# Nanobody design against a Pseudomonas AraC family regulator

The starting design is a 112-residue nanobody directed at an AraC family transcriptional regulator from Pseudomonas sp. v388, possibly just one domain of it. All structures and changes in binding here come from computation, not experiment.

Target: MMNSITRPLSISQVAQGCSLSRSHFSRAFKKNTGYSPQDWFLHAKIERSKQLLESGMPITQVSLECGFADQSHFTRTFTRKTGQSPMAWRRAQIRD

Starting nanobody: EVQLVESGGGLVQAGGSLRLSCVASGITISNNLMAWYRQPPGNERDWVATIRRGKTYYADSVKGRFTVSRDNAKNTLYLQMNSLEPEDTATYYCWDTNNRIWGQGTLVTVSS

Backbone model:
């Protein structure tokens, strides 16, 4: 399940598999889970990125591995979701 | 006692191969987020490779030459290093991200 989160799965692709319009799927998903499908996938991407940063992987590579368009978008999104830049996160987790 | 102990370092000629081992005791690393780092003489530690849930990730400088793996039955992490270059000369460290524990290091020297 987590492996599919790093691929660019669209709401359209999932909705097509369920014979639903994008609007219906998104509303049903949010009603049942409390999150939009996009927010849920983003949360999973951020959690994976935290783990890779903690292991020491450089920010540019984490951005690519987790499916972000570029490092700037990754940095902005990560900071919004976690309260820390990816650089600060990586540094705080890898201490002697 | 909890520790990670690296071994397998040594002197090797450029183009050669070495396999490093990191044996864990006092903890089980089979599901842990594990990494290899290296510290070239006079420099800071650099990330080399990560293994996460069976997936492996590599620094660009070692991609295609190095392979990280683990043997859960032996509680051991490995780094297979092929096509070694003098720039690979460093002390290599095992890192357990879950427990935030470093190993003691094993020196690899690659002669030209």
């Amino acid at each position: 399940m987590m492996n599919s989160i790093t691929r660019p799965l669209s709401i359209s692709q999932v909705a097509q598999g369920c014979s639903l319009s994008r609007s219906h799927f998104s509303r049903a998903f949010k009603k049942n889970t409390g999150y939009s499908p996009q927010d849920w996938f983003l949360h999973a991407k951020i959690e994976r990125s935290k783990q890779l940063l903690e292991s020491g992987m450089p920010i540019t590579q984490v951005s690519l591995e987790c499916g972000f368009a570029d490092q700037s978008h990754f940095t902005r999104t990560f900071t919004r979701k976690t309260g820390q830049s990816p650089m600060a996160w990586r540094r705080a987790q890898i201490r002697d | 006692e909890v520790q990670l102990v690296e071994s397998g370092g040594g002197l090797v000629q450029a183009g050669g191969s070495l396999r490093l081992s990191c044996v864990a005791s006092g903890i089980t690393i089979s599901n842990n987020l594990m990494a290899w780092y290296r510290q070239p003489p006079g420099n800071e530690r650099d990330w080399v490779a990560t293994i996460r849930r069976g997936k492996t990730y590599y620094a660009d400088s070692v991609k295609g030459r190095f392979t990280v793996s683990r043997d859960n039955a032996k509680n051991t992490l490995y780094l297979q290093m092929n096509s070694l270059e003098p720039e690979d000369t460093a002390t290599y460290y095992c890192w357990d991200t879950n427990n935030r524990i470093w190993g003691q290091g094993t020196l690899v020297t690659v002669s030209s």

Numbering runs sequentially along each chain, without an antibody scheme. The nanobody sits on the target's helical stretch from Arg48 to Ser55 and the following loop. Its Leu33, Tyr37, Thr50, Trp95 and Thr97 surround target Ser55, while framework Trp47 covers the loop and target Gln61.

In CDR2, Tyr57 hydrogen-bonds to target Arg48 and rests against the target's Leu52, Met57 and Glu65. The nanobody's Arg52 and Lys55 also lie near Arg48. In CDR3, Arg100 hydrogen-bonds to target Gln93.

## Mutant 1: R52T, R53N, T97Y

This mutant comes out far behind the starting design in the prediction, with no reliable pose. It gives up Arg52's hydrogen bond to target Gln51, while Arg53 had no steady contact to lose. Tyrosine may be too bulky where Thr97 met target Glu54 and Ser55, but the three effects cannot be separated.

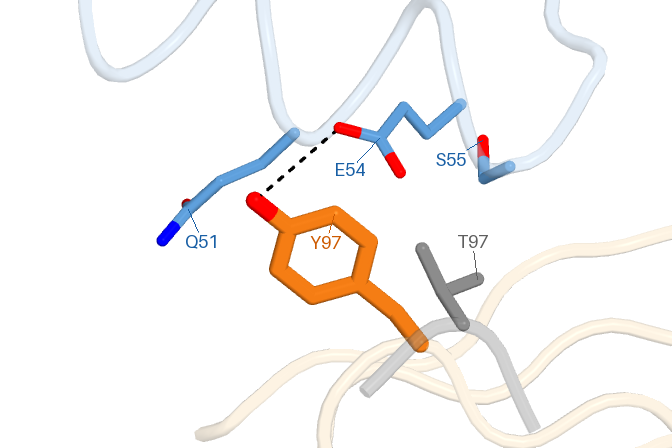
T97Y beside target Gln51, Glu54 and Ser55, with the old side chain gray, the new one orange and target residues blue. Only one of the repeated predictions is pictured each time, with dashes for its possible hydrogen bonds; the discussion ignores those that don't recur across predictions.

## Mutant 2: Y57S, R100A

Predicted binding is much weaker, and no dependable pose emerges. Serine is too short to replace Tyr57's ring against the target's Leu52 and Met57, and alanine cannot make Arg100's hydrogen bond to target Gln93. Either loss could be responsible.

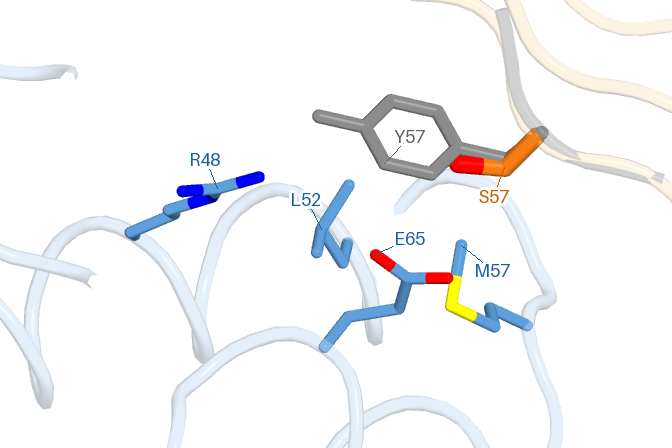
Y57S overlaid on the earlier pose, near target Arg48, Leu52, Met57 and Glu65.

## Mutant 3: R52I, K55D

The modelled interface improves, and this becomes the working design. Both original CDR2 residues held positive charge near target Arg48. Now Asp55 forms a salt bridge with it, and Ile52 lies against target Arg48 and Gln51. Turning repulsion into attraction probably outweighs losing the hydrogen bond to Gln51 and Thr97's contact with target Ser55.

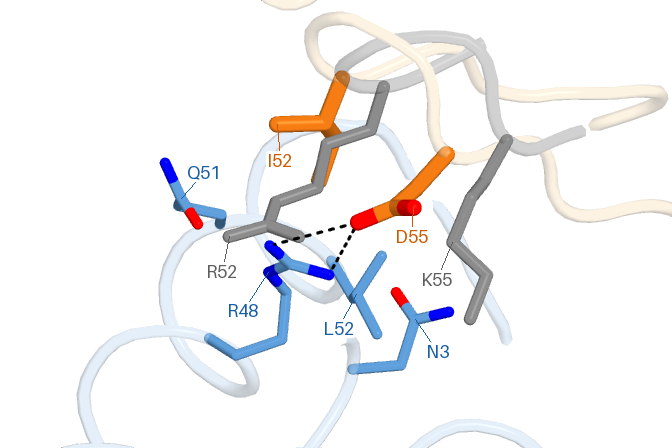
R52I and K55D with target Arg48, Gln51 and Leu52.

## Mutant 4: Y58W, T97K

This pair falls behind the working design in the prediction. Trp58 keeps the backbone hydrogen bond to target Gln61, and Lys97 adds a salt bridge to target Glu54. Nanobody Trp95 also gains contact with Glu54, though Tyr37 stops packing against target Ser55. The contacts do not clearly explain the decline.

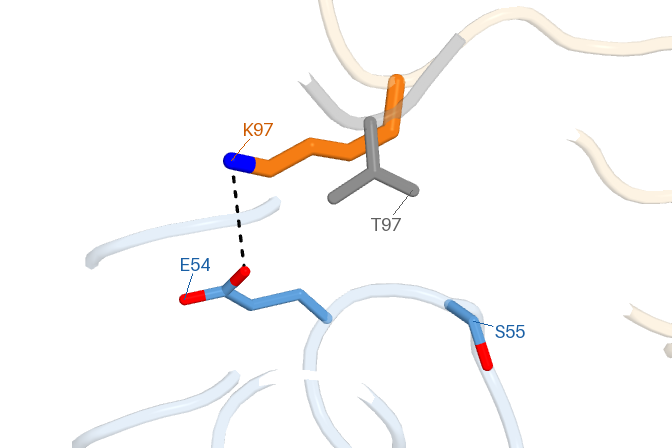
T97K next to target Glu54 and Ser55.

## Mutant 5: D55N, R100Y

The modelled interface deteriorates sharply. Neutral Asn55 only grazes target Arg48, so the salt bridge goes, as does Ile52's packing there. In CDR3, Tyr100 hydrogen-bonds to target Glu54 instead of holding Gln93. The new bond apparently cannot repay the losses at both sites.

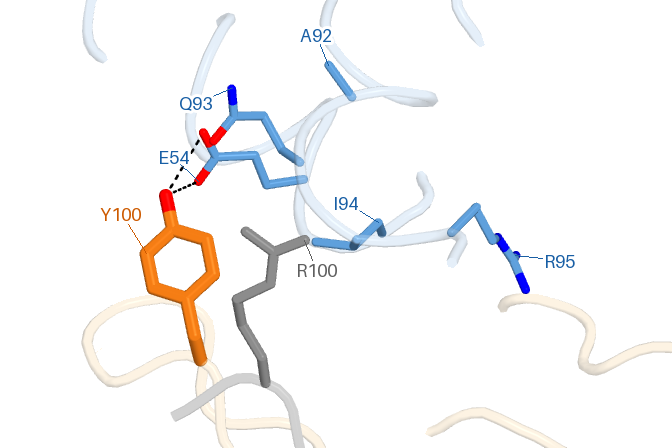
R100Y among target Glu54, Gln93, Ile94 and Arg95.

## Mutant 6: Y57A, R100H

The mutant is predicted to bind far more weakly and finds no convincing pose. Alanine removes both Tyr57's ring and the hydroxyl that reached target Arg48. Histidine, shorter than Arg100 and mostly neutral, may fail to hold target Gln93. As in mutant 2, the two positions share the suspicion.

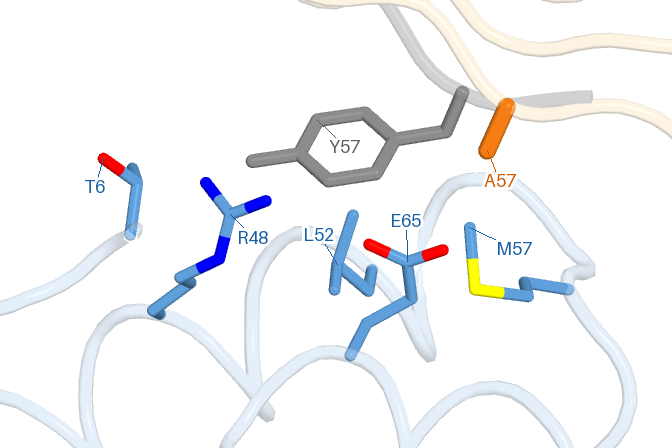
Y57A facing target Arg48, Leu52, Met57 and Glu65.

## Mutant 7: R53G, Y58F, T97A, R100K

These mutations come out ahead in the prediction and all enter the working design. Lys100 still hydrogen-bonds to target Gln93, without the close like-charge approach that Arg100 made to target Arg95. Ala97 retains contact with target Glu54, Phe58 keeps the backbone bond to target Gln61, and Gly53, like its predecessor, makes no steady contact.

Nanobody Ala35 and Trp95 now press against target Ser55, and Trp95 hydrogen-bonds to the Glu54 backbone. A closer fit and less repulsion are plausible reasons, though no single mutation can be credited.

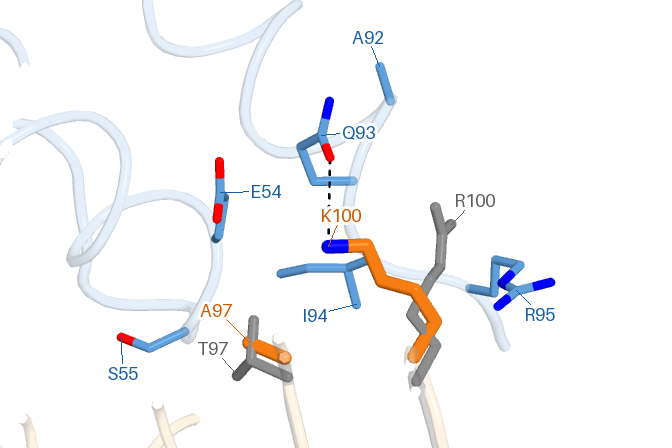
R100K and T97A with target Glu54, Ser55, Gln93 and Arg95.

## Mutant 8: L33I, I52R, D55K, A97L

Here the prediction drops far behind the working design. Arg52 regains its bond to target Gln51 but returns positive charge to target Arg48, and Lys55 forfeits the salt bridge. Nanobody Tyr57 loses its bond to Arg48 too.

Leu97 adds contact with Gln51, but Ile33 and Ala35 no longer meet target Ser55, and Trp95's bond to the target backbone disappears. Undoing the CDR2 charge match probably accounts for part of the drop.

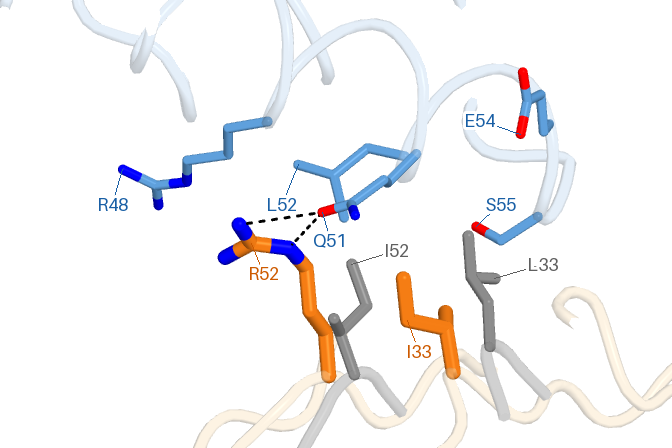
I52R and L33I near target Arg48, Gln51, Leu52 and Ser55.

## Mutant 9: I52W, Y57L, A97M, K100L

Much weaker binding is predicted, without a trustworthy pose. Tryptophan may crowd Ile52's place against the target helix, and methionine adds bulk beside target Glu54. Neither leucine can supply the side-chain hydrogen bonds that Tyr57 and Lys100 made to target Arg48 and Gln93.

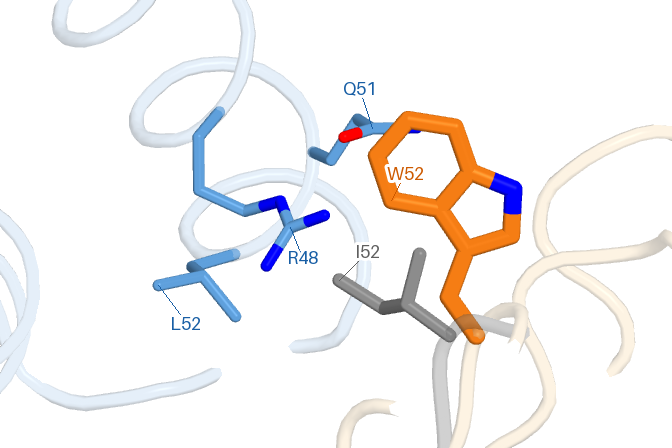
I52W superimposed on the earlier pose, by target Arg48, Gln51 and Leu52.

## Mutant 10: A35Y, T50K, I52V, A59G

The modelled interface deteriorates greatly, leaving the pose uncertain. Ala35 and Thr50 both sat against target Ser55, where tyrosine and lysine probably lack room, and Thr50's hydrogen-bonding hydroxyl is gone. The other changes are smaller: Val52 trims a helix contact, and Ala59 had only brushed target Gln61.

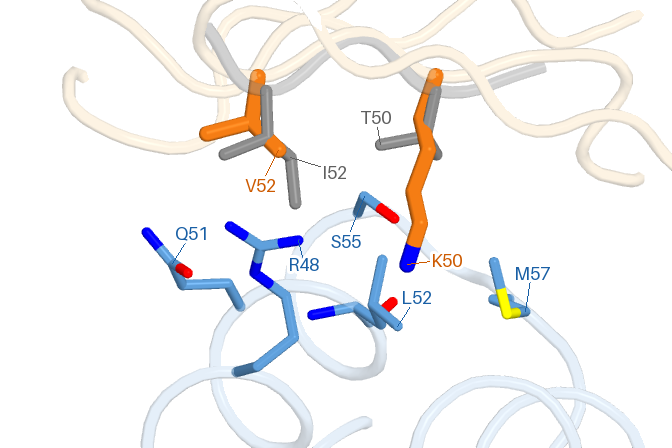
I52V and T50K placed on the earlier pose, with target Arg48, Gln51, Leu52 and Ser55.

## Mutant 11: L33Y, I52F, A59T, W95S

This set lands far behind in the prediction, with no settled pose. Serine removes the CDR3 indole that bonded to the target's Glu54 backbone and contacted its Ser55 and Ile94. Rings at nanobody positions 33 and 52 may also crowd target Gln51. Position 59 had little contact to lose.

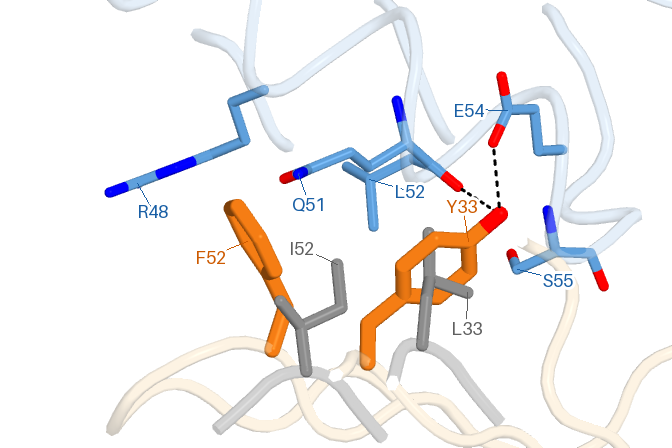
L33Y and I52F alongside target Arg48, Gln51, Glu54 and Ser55.

## Mutant 12: L33T, I52V, A59L

Tighter binding is predicted, and the working design takes all three mutations. Val52 still lies against target Arg48 and Gln51 but no longer against target Leu52. Thr33 only skims target Gln51 and Ser55, where Leu33 had packed, and Leu59 has no steady contact.

These lighter contacts do not explain the gain. Valine at 52 is evidently tolerated, however, which suggests that mutant 10 suffered from its other changes.

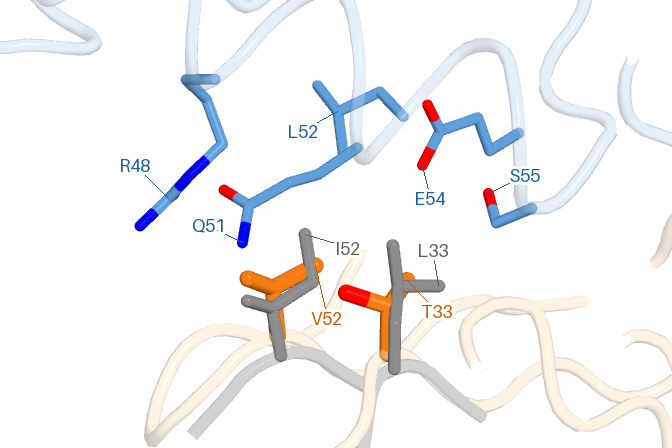
I52V and L33T beside target Arg48, Gln51, Leu52 and Ser55.

## Mutant 13: T50V, Y57F, A97K

The prediction puts this mutant far behind the working design. Val50 and Phe57 keep their packing, but each lacks a hydroxyl, so their hydrogen bonds to target Ser55 and Arg48 vanish. Nanobody Ala35 and Tyr37 also lose packing against Ser55, and Val52 against Arg48.

A salt bridge from Lys97 to target Glu54 and a bond from Trp47 to Ser55 do not compensate. Shape alone seems insufficient for at least one of the two CDR2 positions.

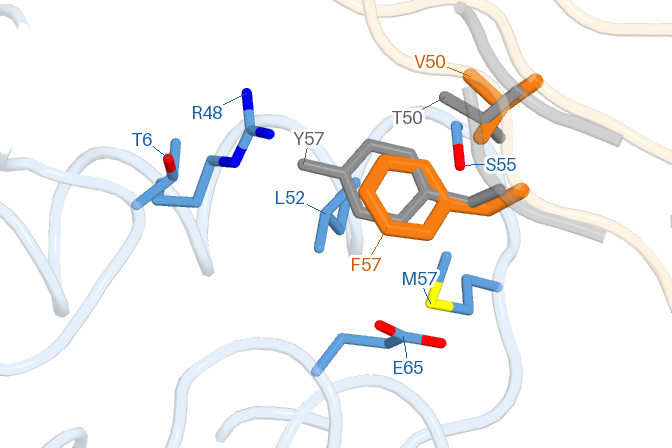
Y57F and T50V with target Arg48, Leu52, Ser55, Met57 and Glu65.

## Mutant 14: T33S, T50N, Y57W, L59S

Binding is predicted to weaken greatly. Asn50 touches target Ser55 without hydrogen-bonding to it. Trp57 covers the old tyrosine patch but bonds to target Glu65 instead of Arg48. Nanobody Trp47 and Phe58 lose their contacts with target Gln61, suggesting that the larger ring shifts its neighbours. The serines at 33 and 59 change little at the interface.

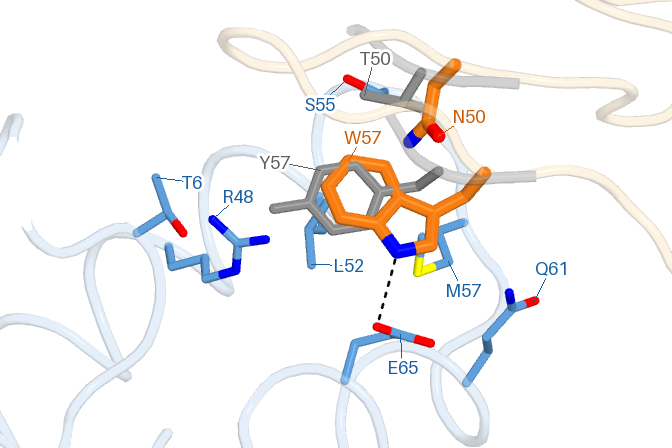
Y57W and T50N among target Arg48, Ser55, Met57, Gln61 and Glu65.

## Mutant 15: T50V, K100D

A steep deterioration leaves the modelled complex without a reliable pose. Valine again removes the hydroxyl that bonded to target Ser55. Aspartate might seem suited to target Arg95, which Lys100 touched, but it may be too short to reach Gln93 and could be repelled by target Glu54.

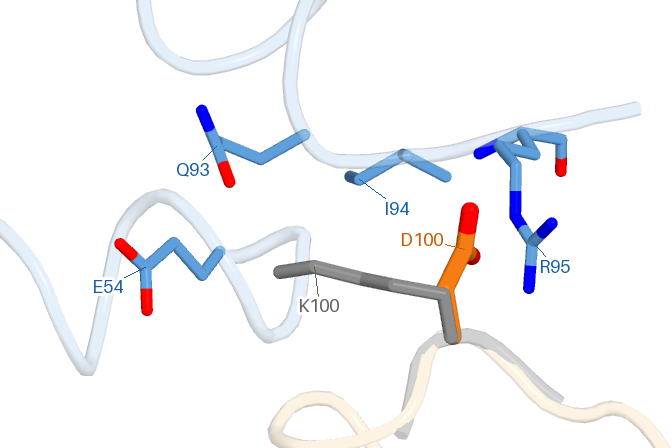
K100D mapped onto the earlier pose, near target Glu54, Gln93 and Arg95.

## Mutant 16: A35G, Y57E, K100L

This combination trails far behind in the prediction, and its pose is unresolved. Glycine removes Ala35's methyl from target Ser55, and leucine cannot replace Lys100's bond to target Gln93. Glu57 could attract target Arg48, but it brings charge to the target's hydrophobic Leu52 and Met57, beside acidic Glu65.

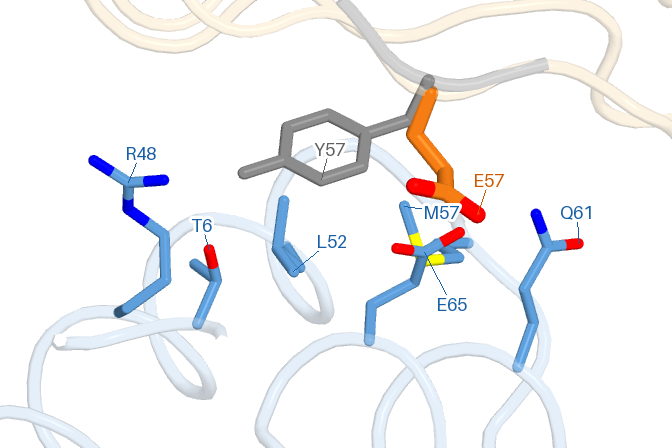
Y57E overlaid on the earlier pose, with target Arg48, Leu52, Met57 and Glu65.

## The final design

Mutant 12 is the best overall and is predicted to bind far more tightly than the start, with a confidently modelled interface. It carries L33T, R52V, R53G, K55D, Y58F, A59L, T97A and R100K. Its framework also grips the target's tail: Arg45 forms a salt bridge with target Asp96, and Trp102 bonds to the backbone of target Arg95.

Final nanobody: EVQLVESGGGLVQAGGSLRLSCVASGITISNNTMAWYRQPPGNERDWVATIVGGDTYFLDSVKGRFTVSRDNAKNTLYLQMNSLEPEDTATYYCWDANNKIWGQGTLVTVSS

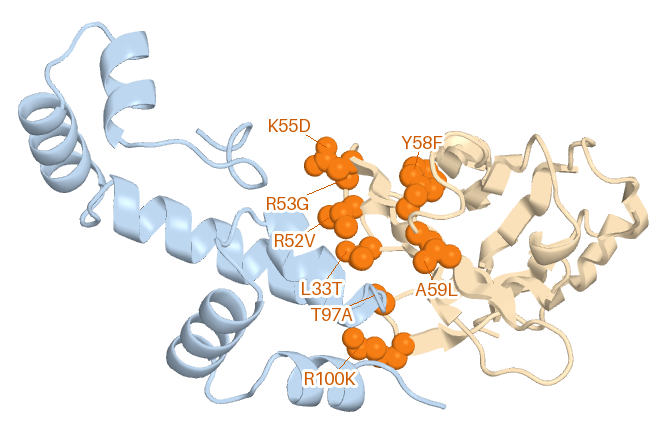
The whole final complex, target pale blue and nanobody pale orange, with side chains that differ from the start as orange spheres.

## What this target wants

Around target Arg48, the predictions favor an aspartate at nanobody position 55, a compact hydrophobic residue at 52 and tyrosine at 57, whose ring covers the target's Leu52 and Met57 while its hydroxyl reaches Arg48. Around target Ser55, they favor a small Ala35 and hydrogen bonds from Tyr37 and Thr50, with Trp95 bonding to the adjacent backbone and Trp47 covering the loop. Lysine at 100 suits target Gln93, and alanine suffices at 97.

The predictions disfavor positive charge near target Arg48, bulk at nanobody positions 35, 52 and 97, and replacing Thr50 or Tyr57. Neither mutant with an added salt bridge to target Glu54 came out ahead. Since every mutant combined several changes, these preferences remain inferences.